The target was peptidyl-tRNA hydrolase from Nonomuraea, possibly a single domain of it.

Target sequence: MNDTELMVLPLVVRIERAAPPERTDALEAAAMAVLSLLDDPAEWAGEVHAWESTGRIRKVVRRARGAEWRRAVALPGRTVEHRTAEVRVHPPVPLDDWPRDLARLQVSGTELTDTSPLAGEDGSPVLWANPDLAMSAGKAMAQAGHAAQLAWWASGPAERDTW

Starting minibinder: SIFNNKKVKAKISNEDGVVLDETLKAKSLEELLKKLLKILKKNKKKLKKGKKGAYIVDLEPEDDDGKSEKYKVVVVVDDDDDVVFMVVIPEN

Computed backbone of the complex, before any changes:
């Protein structure tokens, strides 16, 4: 057994001090980013398949700002812009073999709140967070991505077309 | 809509099949999901038999009038089997 059995999906959320995203937007952007890779893995199909085969389908969220964000964008990946949030999904990597510019990003200290009432969106699957469970924004984003993936797998092709 | 304070059947399944069959009433999706959350918390021990981090809940009106709205709810749990998210999917 080797390190390829311990694959993770990196997600990078842009959090600038002057304009941090709304928490809900970041959660939804994370979900959208994961689904975008499942729907169209592009040239990363091999990495996605290896990661999906791990059983855990682990996602790791990192925070980036300023030059950190620019360096993350320079690496292979796909950025989702959703309302106030930007989240980049990168090709899955072995747990102990990350690109340096992703490995150095902060894991903890990602505290986001919702500062204004947010408009709901119609006609889509609804992602509902348990109000009794407190989580950091980073953990919540990883779990939102996980929830979206499980829902996508539980859906048929016709249902997915309406997502 | 099934959120019209009429009885709704909720069938909760894991990979072993249907584990719980409940009847709920709610005036809104949020009220329904809060009641479902209470049921899942109450039955946490019974639901731990699966090896995946999710359960499926099928929702439909108890008094099926032939053109019933139906929903699938994917219930996602953490490593402690606490509910983290529910994804509500309308079925066509």
């Amino acid at each position: 057994m080797n390190d390829t059995e311990l694959m993770v999906l990196p997600l990078v959320v842009r959090i600038e001090r002057a304009a941090p995203p709304e928490r809900t937007d970041a959660l939804e952007a994370a979900a959208m980013a994961v689904l975008s890779l499942l729907d169209d893995p592009a040239e990363w199909a091999g990495e996605v398949h290896a990661w999906e085969s791990t059983g855990r389908i682990r996602k790791v969220v990192r925070r980036a700002r300023g030059a950190e964000w620019r360096r993350a964008v320079a690496l292979p990946g796909r950025t989702v812009e959703h309302r106030t949030a930007e989240v980049r999904v990168h090709p899955p990597v072995p747990l102990d073999d990350w690109p340096r510019d992703l490995a150095r990003l902060q894991v903890s200290g990602t505290e986001l709140t919702d500062t204004s009432p947010l408009a709901g969106e119609d006609g889509s699957p609804v992602l509902w967070a348990n109000p009794d469970l407190a989580m950091s924004a980073g953990k919540a984003m990883a779990q939102a991505g996980h929830a979206a993936q499980l829902a996508w797998w539980a859906s048929g092709p016709a249902e997915r077309d309406t997502w | 809509s099934i959120f019209n304070n009429k009885k709704v059947k909720a069938k909760i399944s894991n990979e072993d099949g249907v584990v719980l069959d409940e009847t709920l009433k709610a005036k809104s999706l949020e009220e329904l999901l809060k009641k479902l959350l209470k049921i899942l918390k109450k039955n946490k021990k019974k639901l731990k038999k699966g090896k995946k981090g999710a359960y499926i809940v099928d929702l439909e009106p108890e008094d099926d009038d032939g053109k019933s709205e139906k929903y699938k709810v994917v219930v996602v749990v953490d490593d402690d089997d606490d509910v983290v998210f529910m994804v509500v999917i309308p079925e066509n």

The target's site comprised a strand (Val126 to Ala129), its flanking loops and an alanine-rich helix face (Ala140 to Ala154). Binder strand 5 paired with the target strand, strand 4 lay against the helix, and helix 1 covered target Trp128. Every structure here was predicted, and the verdicts on binding were computed from those models, not measured.

## Round 1: Asp82Glu

Binder loop residue Asp82 had no stable target contact. Lengthening it was predicted to be harmless. Glu82 only grazed target Leu133, binder Val84 lost its contact there, and the change was not kept.

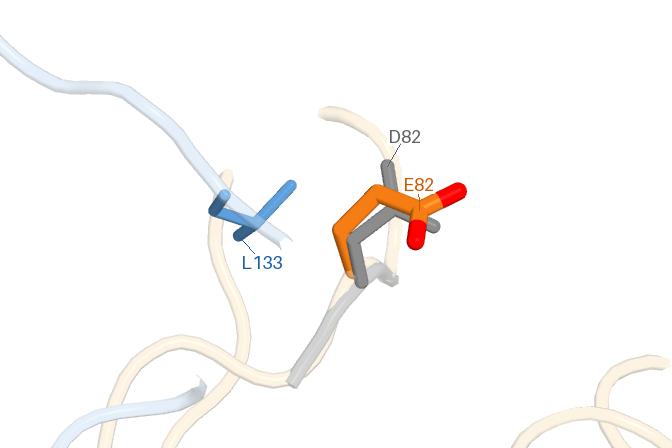
Asp82Glu near target Leu133, with the old side chain gray, the new one orange and target residues blue. Dashes in these pictures mark polar contacts in a single prediction; the text follows the consensus of the predictions, so the two can differ.

## Round 2: Val76His

Val76, on binder strand 4, rested against target Ala147 and Leu150. With histidine, the modelled interaction got stronger, and this became the working design. His76 kept both contacts, reached target His146 and hydrogen-bonded to Gln143, suggesting that a longer, polar side chain suited this edge of the helix. Elsewhere, binder Lys72 gained a salt bridge to target Glu159.

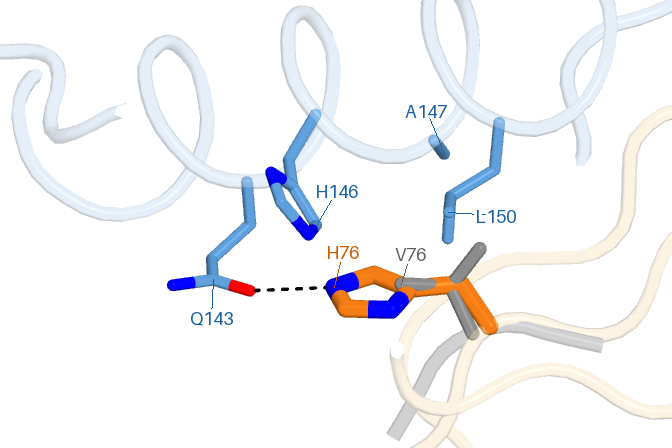
Val76His with target Gln143, His146, Ala147 and Leu150.

## Round 3: Lys41His, Val84Glu, Met86Glu, Glu91Asp

Binder Lys41 formed a salt bridge with target Asp132, Val84 and Met86 paired with the backbone of target Asn130 and Trp128, and Glu91 lay near target Glu159. The combination was predicted to be very harmful and was dropped. No reliable bound arrangement emerged, possibly because two new charges on the pairing strand were costly to bury.

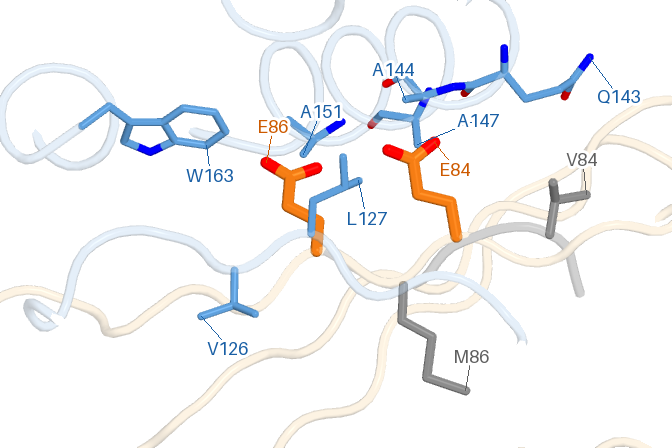
Met86Glu and Val84Glu overlaid on the earlier pose, with target residues including Leu127, Gln143 and Ala147.

## Round 4: Met86Phe

On binder strand 5, Met86 met target Trp128 through both backbone and side chain. Phenylalanine came out level in the prediction and was not adopted. It preserved both contacts, so either hydrophobic group appeared adequate, although binder Glu30 lost its hydrogen bond to Trp128.

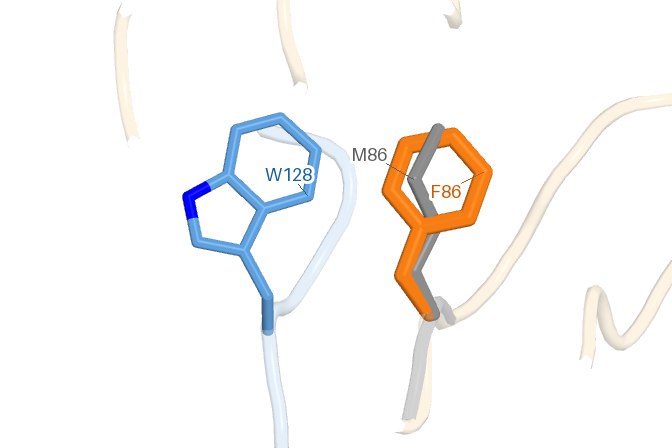
Met86Phe beside target Trp128.

## Round 5: Glu15Asp

Glu15 sat in a binder loop without a lasting target contact. Shortening it was expected neither to help nor to hurt. Aspartate also stayed clear of the target, and Glu15 was retained.

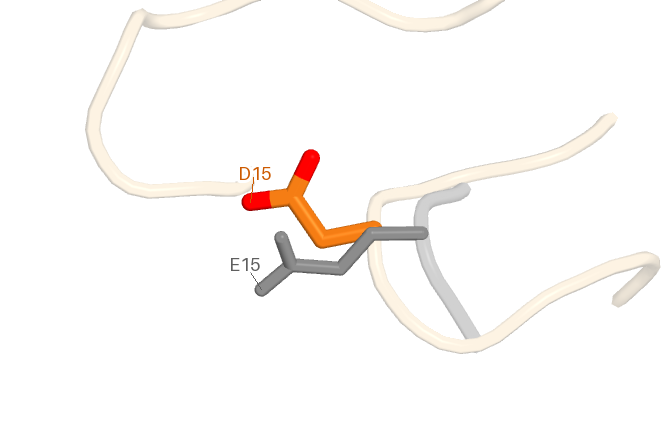
Glu15Asp, with no target residue near enough to draw.

## Round 6: Asp80Lys

Binder Asp80, another loop residue, had no consistent target partner. The charge reversal left predicted binding about the same, probably because lysine found no partner either. The working design stood.

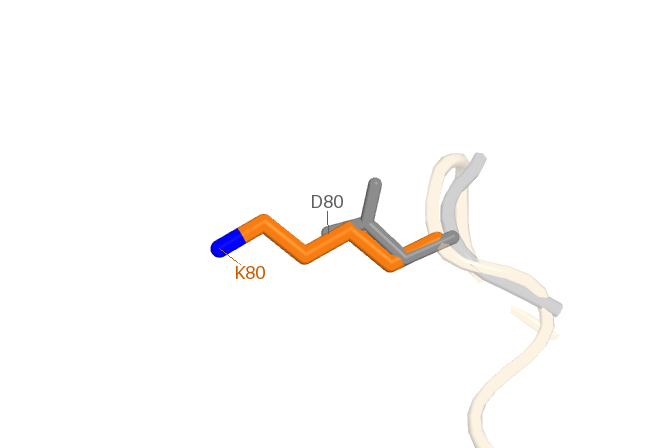
Asp80Lys, with no target residue in drawing range.

## Round 7: Leu33Ile, Leu37Gln, Ala54Asn, Val87Thr

Binder Leu33, Leu37 and Ala54 touched target Trp128, Asn130 and Leu150 respectively, while Val87 sat on target Ala147 and Ala151. The variant came out far behind in the prediction and was discarded. Gln37 hydrogen-bonded to Asn130, but Thr87 lost Ala147, and binder Glu30, Lys34 and Lys41 lost interactions too. A hydroxyl facing nonpolar alanines may have contributed, though its effect was not isolated.

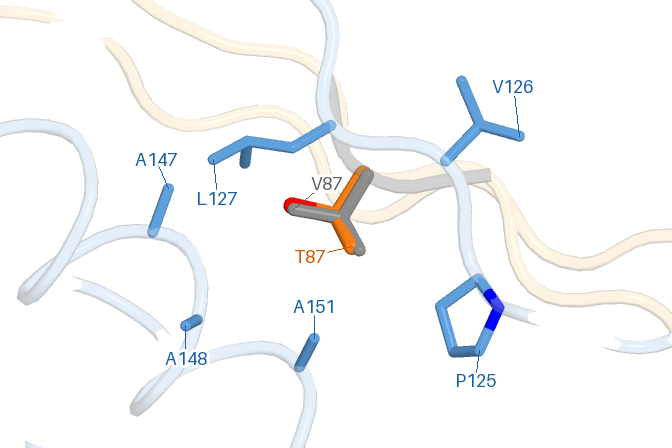
Val87Thr among target Leu127, Ala147, Ala148 and Ala151.

## Round 8: Lys72Leu

From binder strand 4, Lys72 bonded to target Glu159 and the backbone of Ala154. Leucine was predicted to be harmless but was not kept. It lost both bonds and merely brushed Ala154, while binder Ile89 reached Glu159. The lysine's bonds may have offered little over bonds to water.

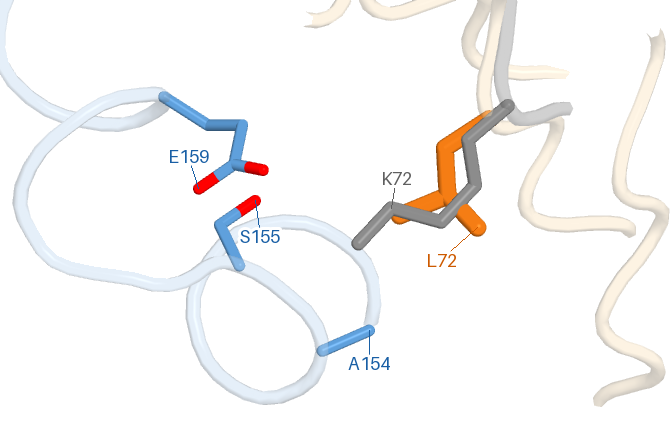
Lys72Leu near target Ala154, Ser155 and Glu159.

## Round 9: Leu29Tyr, Leu33Val, Phe85Tyr, Glu91Gln

Binder Leu29 and Leu33 touched target Val126 and Trp128, and Glu91 neighboured target Glu159. Binder Phe85 filled a pocket lined by target Leu27, Leu127, Trp128, Ala129, Gln143, Ala144 and Ala147. The set was expected to hurt badly and was rejected. Tyr85 hydrogen-bonded to the target's Ala140 backbone but lost Leu27 and Trp128, and Tyr29 disengaged. Lost packing plausibly outweighed the new bonds, including one from Gln91 to Glu159.

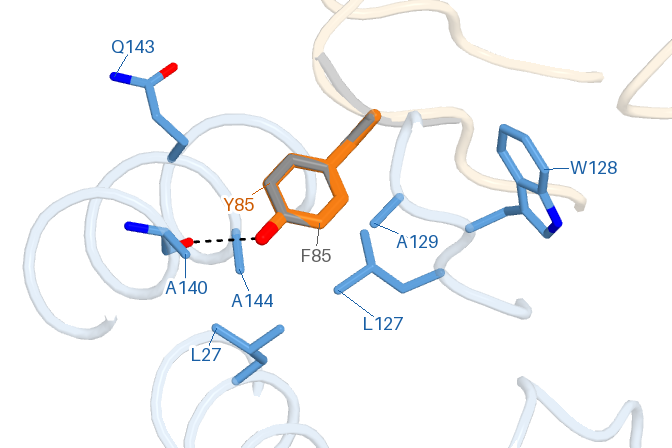
Phe85Tyr with target Leu27, Leu127, Ala140 and Gln143.

## Round 10: Phe85Thr

Binder Phe85 reached from strand 5 to both the target's strand and its helix. Threonine was predicted to impair binding, so phenylalanine stayed. Thr85 touched only target Leu127 and Ala147, probably leaving much of the pocket empty.

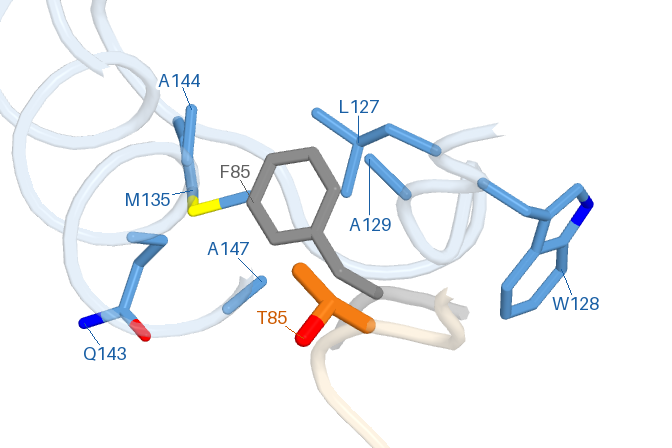
Phe85Thr with target Leu127, Ala129, Gln143 and Ala147.

## Round 11: Glu30Arg, Leu33Phe, Phe85Leu, Glu91Lys

Binder Glu30 and Leu33 contacted target Trp128, Phe85 occupied the pocket, and Glu91 sat by target Glu159. The modelled interaction got much weaker, and the changes were dropped. Arg30 lacked the hydrogen bond to Trp128, Leu85 lost target Leu27, Leu127 and Trp128, and Lys91 found no partner. An underfilled pocket was one possible cause.

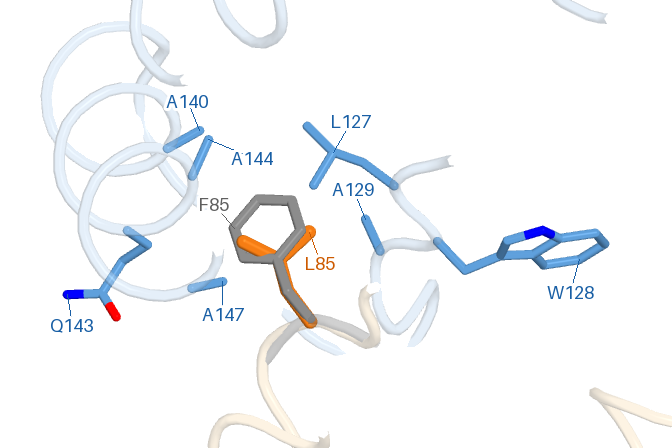
Phe85Leu with target Ala129, Gln143, Ala144 and Ala147.

## Round 12: Phe85Trp

The binder's Phe85 ring lay between target residues including Leu27, Ala129 and Ala144. Tryptophan was predicted to be very harmful and was rejected. It touched the same residues, and only binder Glu30's hydrogen bond to target Trp128 disappeared, so the contacts explained little. The larger ring may have strained the fit.

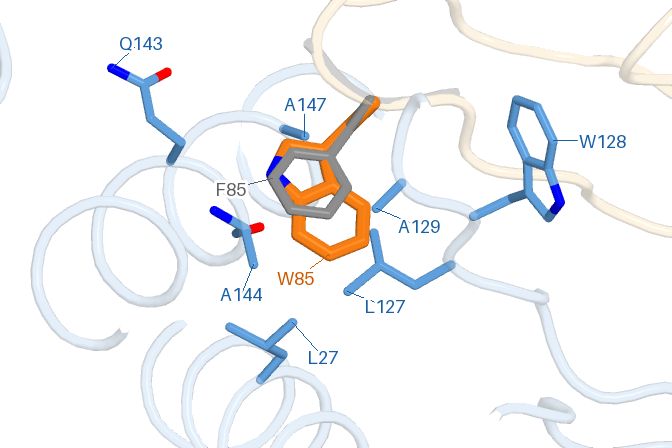
Phe85Trp with target Leu27, Trp128, Ala129 and Ala144.

## Round 13: Leu33Gln, Leu37Tyr, Val87Met, Val88Leu

Binder Leu33 and Leu37 lay on target Trp128 and Asn130, Val87 faced target Ala147 and Ala151, and Val88 paired with target Val126. This variant fell far behind in the prediction and was set aside. Gln33 and Tyr37 added hydrogen bonds, but Met87 traded Ala147 for Ala148, and binder Glu30 and Lys34 lost interactions with Trp128. Bulkier side chains may have disturbed the binder's seating.

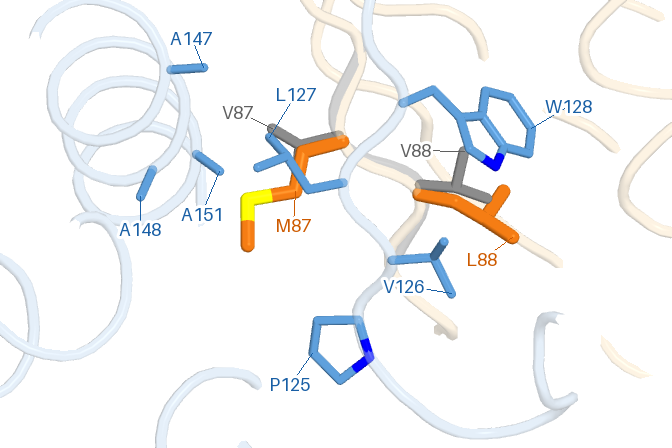
Val87Met and Val88Leu with target Val126, Trp128, Ala148 and Ala151.

## Round 14: Glu30Asp, Met86Phe, Pro90Lys, Glu91Leu

Binder Glu30 and Met86 contacted target Trp128, Pro90 rested on target Gly123 and Ser124, and Glu91 lay near the like-charged target Glu159. Together the changes were predicted to improve binding, and all four entered the working design. Asp30 and Phe86 kept the hydrogen bonds to Trp128, Lys90 made a backbone hydrogen bond to Ser124, and Leu91 just brushed Glu159. The added backbone bond and reduced repulsion were plausible reasons, but no single change could be credited, and Met86Phe alone had been neutral.

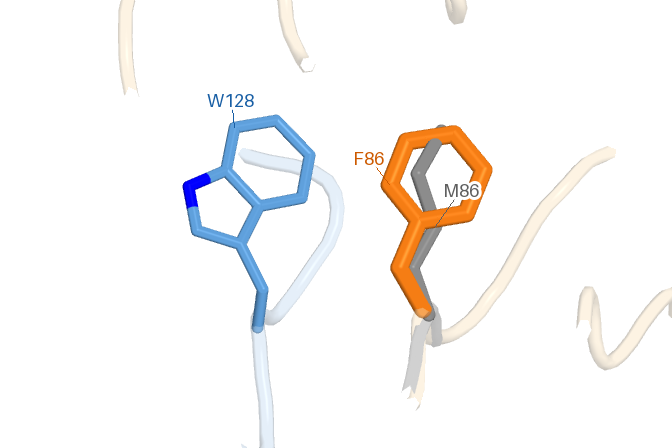
Met86Phe against target Trp128.

## Round 15: Ile2Asn

Ile2, at the binder's N-terminal end, made no persistent target contact. Asparagine was predicted to make little difference. It likewise stayed off the interface and was not carried forward.

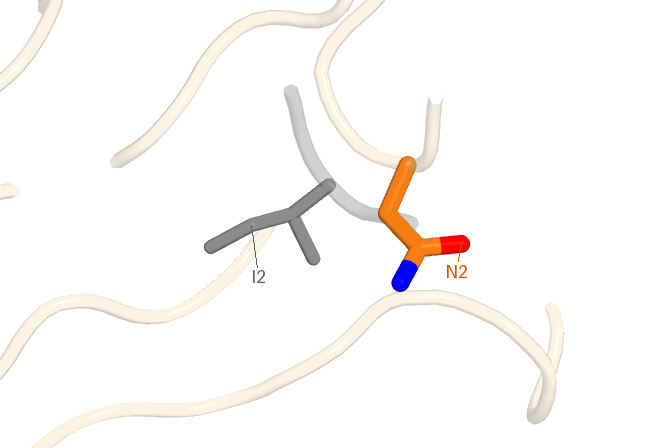
Ile2Asn, with no target residue close enough to show.

## Round 16: Asp78Glu, Phe85Tyr, Val87His, Val88Thr

Binder Asp78 grazed target Leu133, Phe85 filled the pocket, Val87 met target Ala147 and Ala151, and Val88 paired with target Val126. The changes were expected to hurt severely and were discarded. The binder could not be placed reliably, perhaps because larger, more polar groups at 85 and 87 fitted the nonpolar surface poorly.

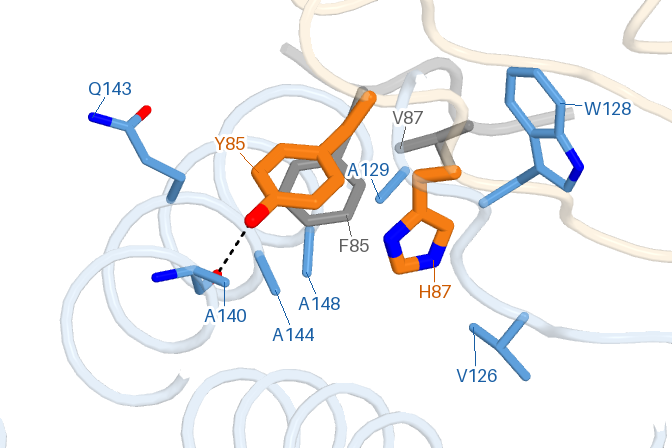
Phe85Tyr and Val87His with target Trp128, Ala140, Ala144 and Ala148.

## The final design and what the target wants

The best design came from round 14 and finished far ahead of the start in the prediction, with a confidently modelled interface. It carried Glu30Asp, Val76His, Met86Phe, Pro90Lys and Glu91Leu.

Final sequence: SIFNNKKVKAKISNEDGVVLDETLKAKSLDELLKKLLKILKKNKKKLKKGKKGAYIVDLEPEDDDGKSEKYKVVVHVDDDDDVVFFVVIKLN

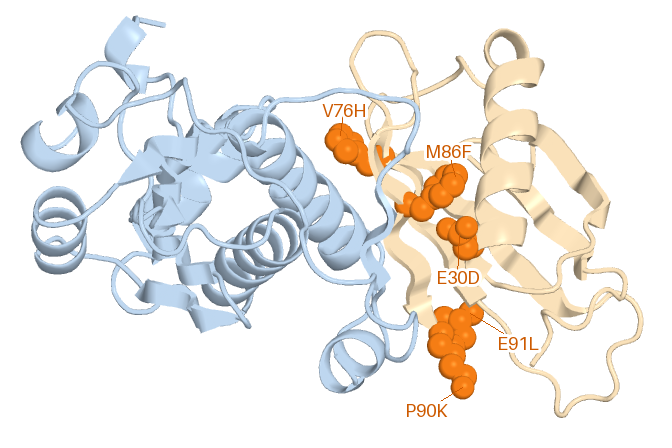
The final complex, with the target pale blue, the binder pale orange and side chains that differ from the start as orange spheres.

The predictions favored a binder strand whose positions 84, 86 and 88 paired with the backbone of target Asn130, Trp128 and Val126. They preferred phenylalanine at 85, where both smaller threonine and larger tryptophan fell behind, and histidine over valine at 76, within reach of target Gln143. Methionine or phenylalanine served at 86, covering Trp128 alongside binder Leu33 and Leu37.

Evidence from combined changes was less certain, but favored valines at 84 and 87, an acidic hydrogen-bond acceptor at 30, and lysine at 90 with an uncharged 91. It argued against charge at 84 and 86, and against polarity or bulk at 87. Loop changes at 2, 15, 80 and 82 offered no predicted gain, and extra hydrogen bonds did not rescue variants that disturbed the hydrophobic centre of the interface.